User: The target is a bacterial DUF3892 domain-containing protein: MISRHQIFCINKSQRANPHERILSIGGFNSDGSRWKLSQQEAIKGIESGKWEFYVSNGGTRVDVIIATSIYDNKYIKTVPDGLYPDNLLSLPECPD

The starting nanobody, numbered sequentially along the chain: EVQLVESGGGLVQAGGSLRLSCVASGIGANIDFMAWYRQPPGNERDWVATIFYDLTLYADSVKGRFTVSRDNAKNTLYLQMNSLEPEDTATYYCWDYRKGIWGQGTLVTVSS

A model of the two together, with the target as the first chain:
């Protein structure tokens, strides 16, 4: 059974390339507690079929997928539905 | 040291409304990342709502009836409770995710 999780926040590095900035993602469980995953952990969970992720945009869920850079590095992004790669990067910072 | 103080609890008839407040005070007090929980008599604390900057989340049992808001100038978190039901009877707590602290709680009793 694949678990679906909403991403509410991210942590970013100082990299210039927007898609390489994501270090980690975070959200909330149904009991109000927090979860947080590194990008690498999120990718492994998606690839193994353990997890799916989405962001909420105006009440609409936008799925998160794995993409590959021109340097063959994996990263996560929102599904292209117009210019929505910015929806992950527009999320607030996860607090420590 | 940050402290959280809830207020606004009381006795209300079913169908009524109450507005709870949670005032955060002390050096480093911040209300951007907060939650409301409630503890019914003899039960564990249940999550009610979370506010995370401009994002809000609600437990299914309170969606459409309860609204979280805040006043940054007063460092005050609010919980507007409408259409109250007897099962909403509980001590309500605010929770600061960053500091990991609870307020003292404020009792809400909803009578039929």
């Amino acid at each position: 059974m694949i678990s679906r999780h909403q991403i509410f926040c991210i942590n970013k590095s100082q990299r210039a390339n927007p898609h390489e900035r994501i270090l980690s993602i975070g959200g909330f469980n149904s009991d109000g507690s927090r979860w947080k995953l590194s990008q690498q952990e999120a990718i492994k969970g998606i690839e193994s079929g353990k997890w799916e992720f989405y962001v909420s945009n105006g009440g609409t869920r936008v799925d998160v997928i794995i993409a590959t850079s021109i340097y063959d590095n994996k990263y996560i992004k929102t599904v292209p539905d117009g210019l929505y790669p910015d929806n992950l990067l527009s999320l607030p910072e996860c607090p420590d | 040291e940050v402290q959280l103080v809830e207020s606004g609890g009381g006795l209300v008839q079913a169908g009524g409304s109450l507005r709870l407040s949670c005032v955060a005070s002390g050096i480093g007090a911040n209300i951007d990342f907060m939650a409301w929980y409630r503890q019914p008599p003899g039960n564990e604390r249940d999550w009610v709502a979370t506010i995370f900057y401009d994002l809000t989340l609600y437990a299914d049992s309170v969606k459409g009836r309860f609204t979280v808001s805040r006043d940054n100038a007063k460092n005050t978190l609010y919980l507007q409770m409408n259409s109250l039901e007897p099962e909403d009877t509980a001590t309500y707590y605010c929770w600061d995710y960053r500091k990991g602290i609870w307020g003292q709680g404020t009792l809400v009793t909803v009578s039929s």

Model: All structures and changes in binding described here are predicted, not measured.

User: Should I prioritize F33W, Y53D, L55D and Y97W together when choosing which binders to make?

Model: No, predicted binding falls sharply. In the starting binder, Phe33 in CDR1 and Tyr97 in CDR3 rest against the target's Phe28 and Arg34, while Tyr53 and Leu55 in CDR2 meet its Pro92 and Phe8, respectively. The variant has no reliable pose. Bulkier rings and charges beside nonpolar surfaces could both contribute.

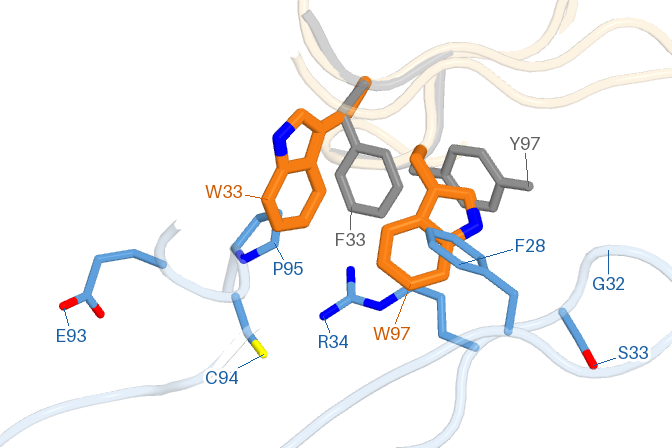
Y97W and F33W overlaid on the starting pose near target Phe28, Arg34 and Pro95, with old side chains gray, new ones orange and target residues blue. The close-ups each come from a single predicted structure, whose polar contacts are dashed; only those that persist from model to model count as bonds in the text.

User: Is binding gained or reduced with I31L, T50L, F52V and L57M?

Model: Gained, by prediction, and this becomes the current lead. In CDR2, Leu50 reaches target Phe8 and Phe28, where threonine met only Phe28. Val52 keeps both rings but gives up phenylalanine's contacts with Cys9, Pro92 and Pro95. Met57 covers the same rings as leucine did, and CDR1 position 31 still makes no lasting contact. The binder's Phe33 also loses target Arg34. Aliphatic side chains may fit these rings well, though no edit can be credited alone.

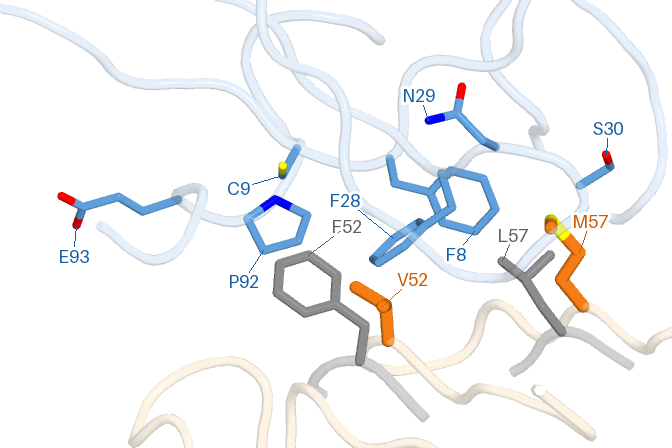
F52V and L57M with target Phe8, Cys9, Phe28 and Pro92.

User: Can you tell me whether combining Y53E, L55M and R98K improves or worsens binding?

Model: It greatly worsens predicted binding. The current lead sets Tyr53 against target Pro92, Leu55 against Phe8, and CDR3's Arg98 against Pro95. No dependable pose emerges for the variant. Glutamate may be a poor partner for proline's nonpolar ring, but the other edits could equally be responsible.

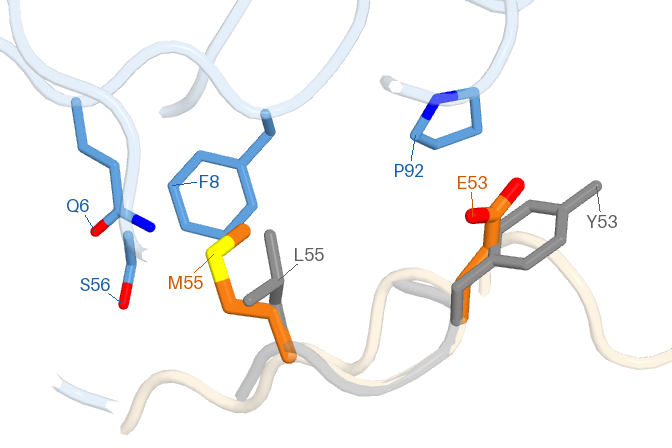
L55M and Y53E overlaid on the earlier pose, near target Phe8 and Pro92.

User: I need a binder at least as good as the current lead. Does F33Y with L50T, M57A and R98G clear that bar?

Model: No, it is predicted to fall far short. The binder's Tyr33 hydrogen-bonds to the backbone of target Glu93 and touches Cys94 and Pro95, but loses phenylalanine's contacts with Cys9 and Phe28. Thr50 gives up Phe8, Ala57 leaves Phe28 and only grazes Phe8, and Gly98 scarcely reaches Pro95. The new hydrogen bond apparently cannot offset so much lost packing.

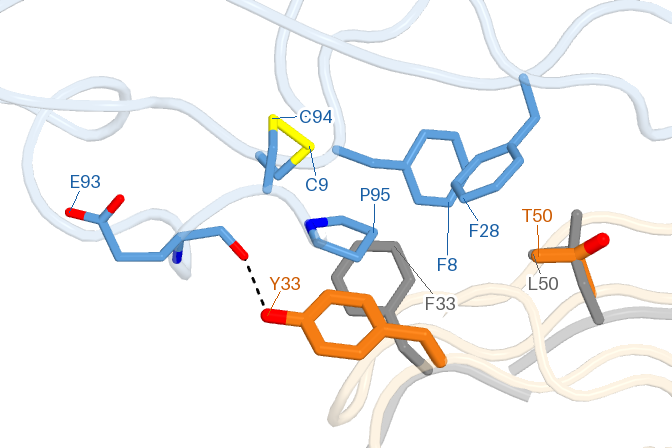
F33Y and L50T with target Phe8, Phe28, Glu93 and Pro95.

User: Should I prioritize Y97F?

Model: No, expected binding drops steeply. The binder's Tyr97 lies against target Phe28 and Arg34 and hydrogen-bonds to the Gly32 backbone. Phenylalanine lacks only the hydroxyl, yet the complex can no longer be placed reliably. This suggests that a wholly nonpolar ring is poorly suited to this spot.

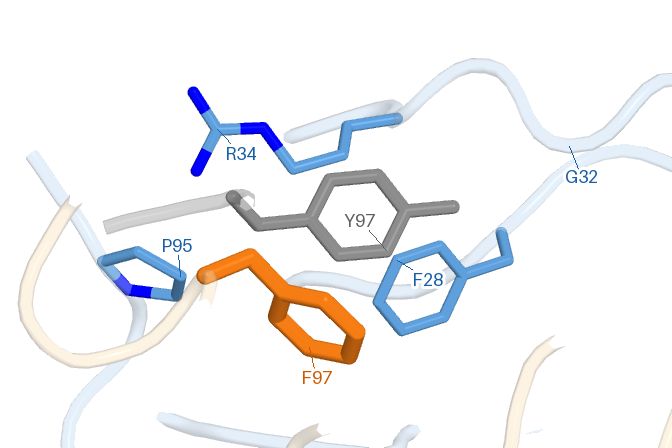
Y97F with target Phe28, Gly32 and Arg34.

User: Is binding gained or reduced with L55F?

Model: Reduced, in the prediction. The binder's Leu55 rests on target Phe8, and phenylalanine keeps that contact while adding Ser56. The contacts don't explain the decline, but they show that touching more of the target need not help.

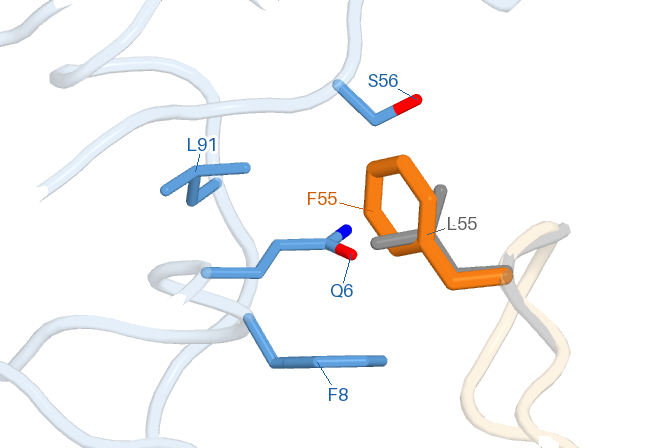
L55F with target Phe8 and Ser56.

User: Does L50V improve or worsen binding?

Model: It worsens predicted binding considerably. The binder's Leu50 spans target Phe8 and Phe28, whereas the valine variant has no trustworthy pose. Shorter reach may contribute, but the similarly sized threonine is tolerated in the starting design, so length is unlikely to be the whole explanation.

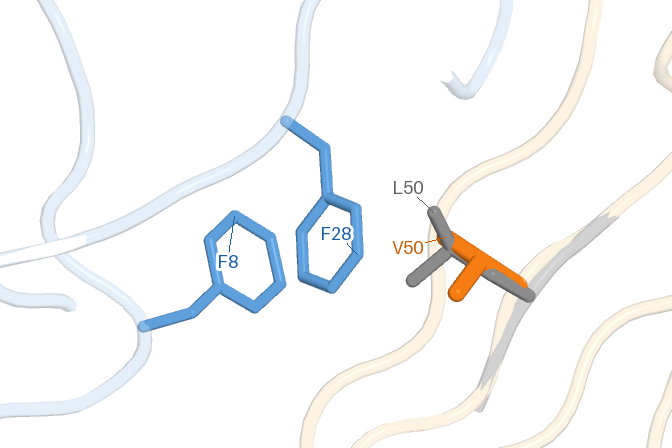
L50V overlaid on the earlier pose, beside target Phe8 and Phe28.

User: Does the variant with L50T, Y53A and G100K at least match the current lead?

Model: Yes, it is predicted to surpass it, and all these edits carry forward. The binder's Thr50 keeps target Phe28 but loses Phe8, and Ala53 only brushes Pro92, where tyrosine packed. In CDR3, Lys100 just reaches Asp96, while glycine had no steady partner. The binder's Arg98 also gains a hydrogen bond to the Glu93 backbone. A positive charge may suit this acidic end of the target, although the edits' contributions cannot be separated here.

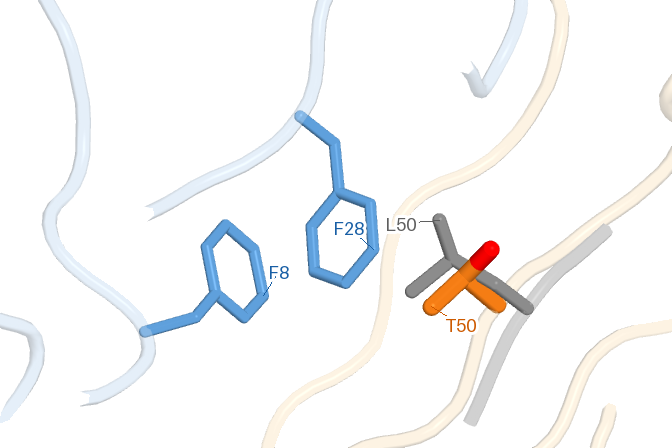
L50T with target Phe8 and Phe28.

User: Should I prioritize V52T, M57H and Y97W together?

Model: No, modelled binding falls. The binder's Thr52 keeps target Phe28 but loses valine's contact with Phe8. His57 retains methionine's contacts with both rings and adds a hydrogen bond to the Asn29 backbone. Trp97 keeps Phe28 and Arg34 and adds Pro95, but loses tyrosine's bond to Gly32. The framework's Trp47 also parts from target Ser30. The losses seem to outweigh the additions.

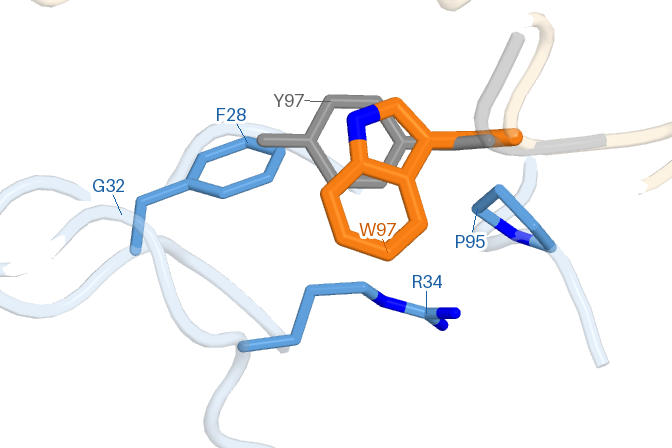
Y97W with target Phe28, Gly32, Arg34 and Pro95.

User: Is binding gained or reduced with T50L alone?

Model: Gained, according to the prediction, making this the current lead, with Ala53 and Lys100 retained. The binder's Leu50 again reaches target Phe8 as well as Phe28, so its branched, nonpolar end probably fits the rings better than threonine does. This implies that the earlier gain with Y53A and G100K came despite L50T. A successful combination can conceal an unfavorable edit.

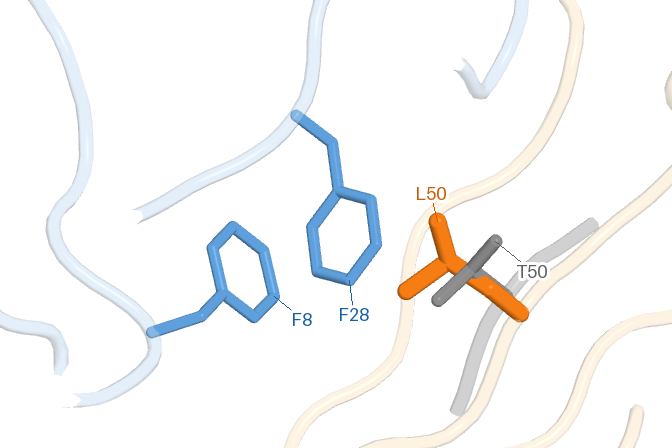
T50L with target Phe8 and Phe28.

User: Can you tell me whether F33L, L50M, A53I and R98H together improve or worsen binding?

Model: They worsen predicted binding severely. In the current lead, Phe33 packs against target Cys9, Phe28 and Pro95, Leu50 against Phe8 and Phe28, and Ala53 against Pro92. Its Arg98 lies along Pro95 and bonds to the Glu93 backbone. The variant finds no convincing pose. Losing phenylalanine's flat ring or arginine's reach might matter, but no single cause stands out.

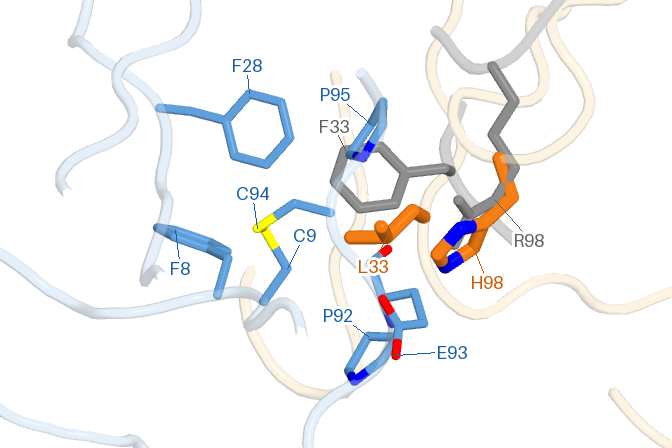
F33L and R98H with target Cys9, Phe28, Glu93 and Pro95.

User: Is L50M by itself at least as good as the current lead?

Model: No, its predicted binding falls short. The binder's Met50 keeps target Phe28 but loses Phe8. Elsewhere in the binder, Trp47 leaves Ser30, Met57 leaves Phe28, and Tyr97 picks up Pro95 while losing its bond to Gly32. Methionine is also hydrophobic, but its unbranched shape appears to shift the surrounding fit.

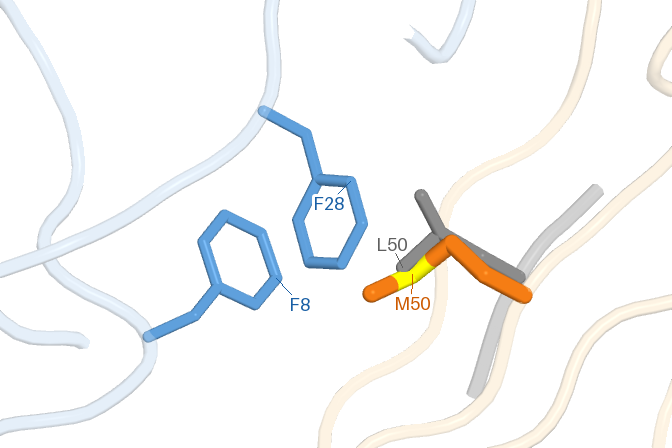
L50M with target Phe8 and Phe28.

User: Should I prioritize Y97H?

Model: There is no particular reason to, since predicted binding is about the same, and the current lead keeps tyrosine. The binder's His97 still touches target Arg34 but loses both Phe28 and the Gly32 hydrogen bond. That bond therefore looks dispensable here. Histidine may fare better than phenylalanine because its ring is polar, though the contacts don't settle this.

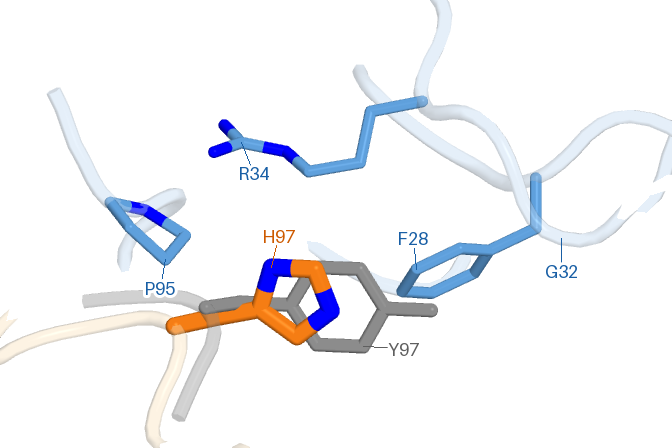
Y97H with target Phe28, Gly32 and Arg34.

User: Is binding gained or reduced with F33M, V52F, L55P and R98I?

Model: Greatly reduced, by prediction, with no credible pose. The edits replace the binder's Phe33 and Arg98, which both meet target Pro95, and Val52 and Leu55, which both meet Phe8. Isoleucine has no polar side chain to offer the Glu93 backbone, and proline could distort CDR2, but neither explanation is tested separately.

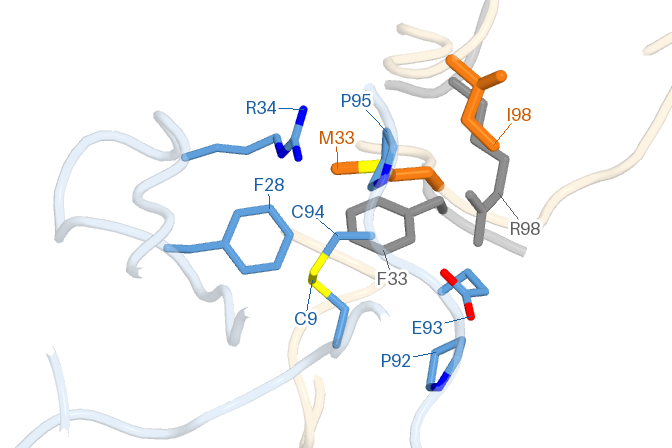
F33M and R98I overlaid on the earlier pose, near target Phe28, Glu93 and Pro95.

User: Does V52L improve or worsen binding?

Model: It worsens computed binding by a wide margin. The binder's Val52 touches target Phe8 and Phe28, while leucine keeps Phe8 and trades Phe28 for Pro92. The binder's Phe33 also loses Cys9, and Tyr97 loses its bond to Gly32. Since the starting design accommodates phenylalanine here, the trouble is probably shape among the present neighbors, rather than size alone.

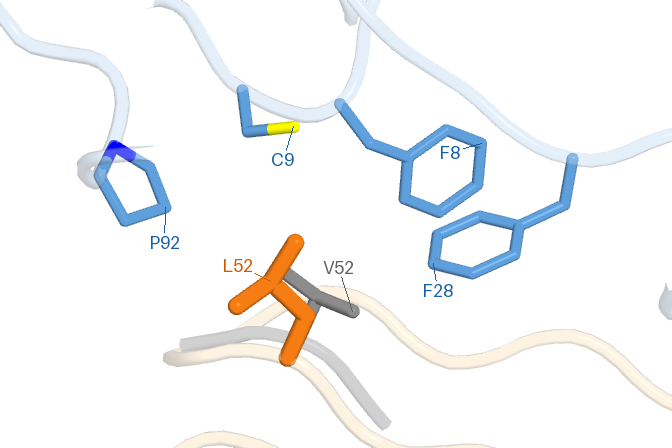
V52L with target Phe8, Cys9, Phe28 and Pro92.

User: Does the K100R variant clear the bar set by the current lead?

Model: Yes, it roughly matches it in predicted binding, and lysine stays. In the current lead, Lys100 hydrogen-bonds to the backbone of target Asp96. Arginine preserves that bond but brings its charge near the target's Arg34. Any repulsion appears small or offset.

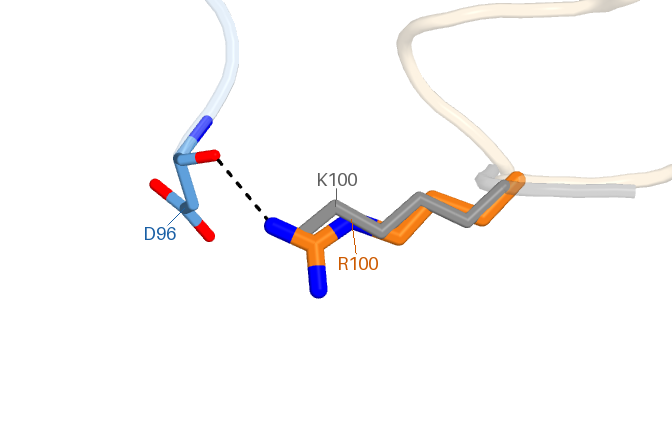
K100R with target Asp96.

User: Should I prioritize L50G?

Model: No, predicted binding falls a long way. The binder's Leu50 packs against target Phe8 and Phe28, whereas glycine makes no sustained contact, and Ala53 also loses target Pro92. Removing the side chain probably leaves a gap against the aromatic rings.

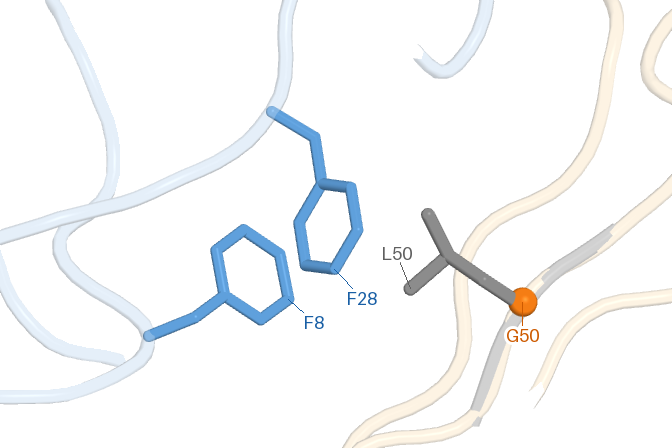
L50G with target Phe8 and Phe28.

User: Which design comes out best overall?

Model: The current lead from the T50L step, which has a confidently modelled interface and is predicted to bind far better than the start. It carries I31L, T50L, F52V, Y53A, L57M and G100K.

Its sequence is: EVQLVESGGGLVQAGGSLRLSCVASGIGANLDFMAWYRQPPGNERDWVALIVADLTMYADSVKGRFTVSRDNAKNTLYLQMNSLEPEDTATYYCWDYRKKIWGQGTLVTVSS

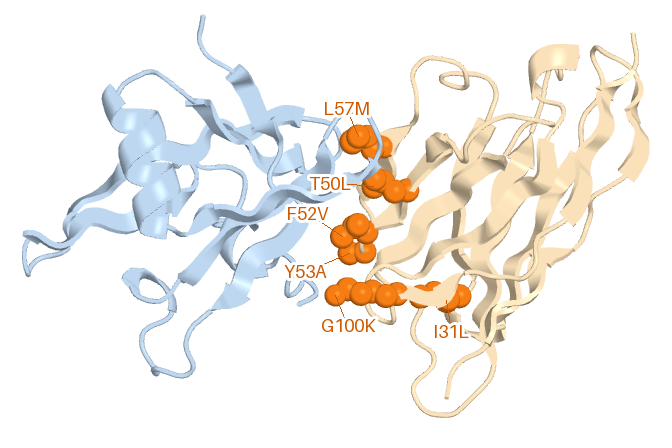
The whole final complex, with the target pale blue, the binder pale orange and side chains that differ from the start as orange spheres.

User: What does this target want from a binder?

Model: The predictions favor closely fitted nonpolar side chains over target Phe8 and Phe28, supplied by the binder's Leu50, Val52, Leu55 and Met57. Leucine at 50 has the clearest support, beating threonine, valine, methionine and glycine in single edits. Around this patch, the best design keeps Phe33 against target Cys9, Phe28 and Pro95, Trp47 against Ser30, Asp31 and Gly32, and a small Ala53 against Pro92, though none of these is tested alone.

In CDR3, the predictions favor a ring with a polar group at 97, either tyrosine or histidine, beside target Arg34. Long, basic side chains appear to suit the backbone of target Glu93 and Asp96, with arginine at binder position 98 and lysine or arginine at 100.

They argue against leucine at 52 and phenylalanine at 55 or 97. Acidic residues at 53 or 55 and replacements of Phe33 or Arg98 also fare badly, but only in combinations, so those warnings are less certain. Overall, the predictions favor preserving the fit around the target's phenylalanines over simply adding contacts.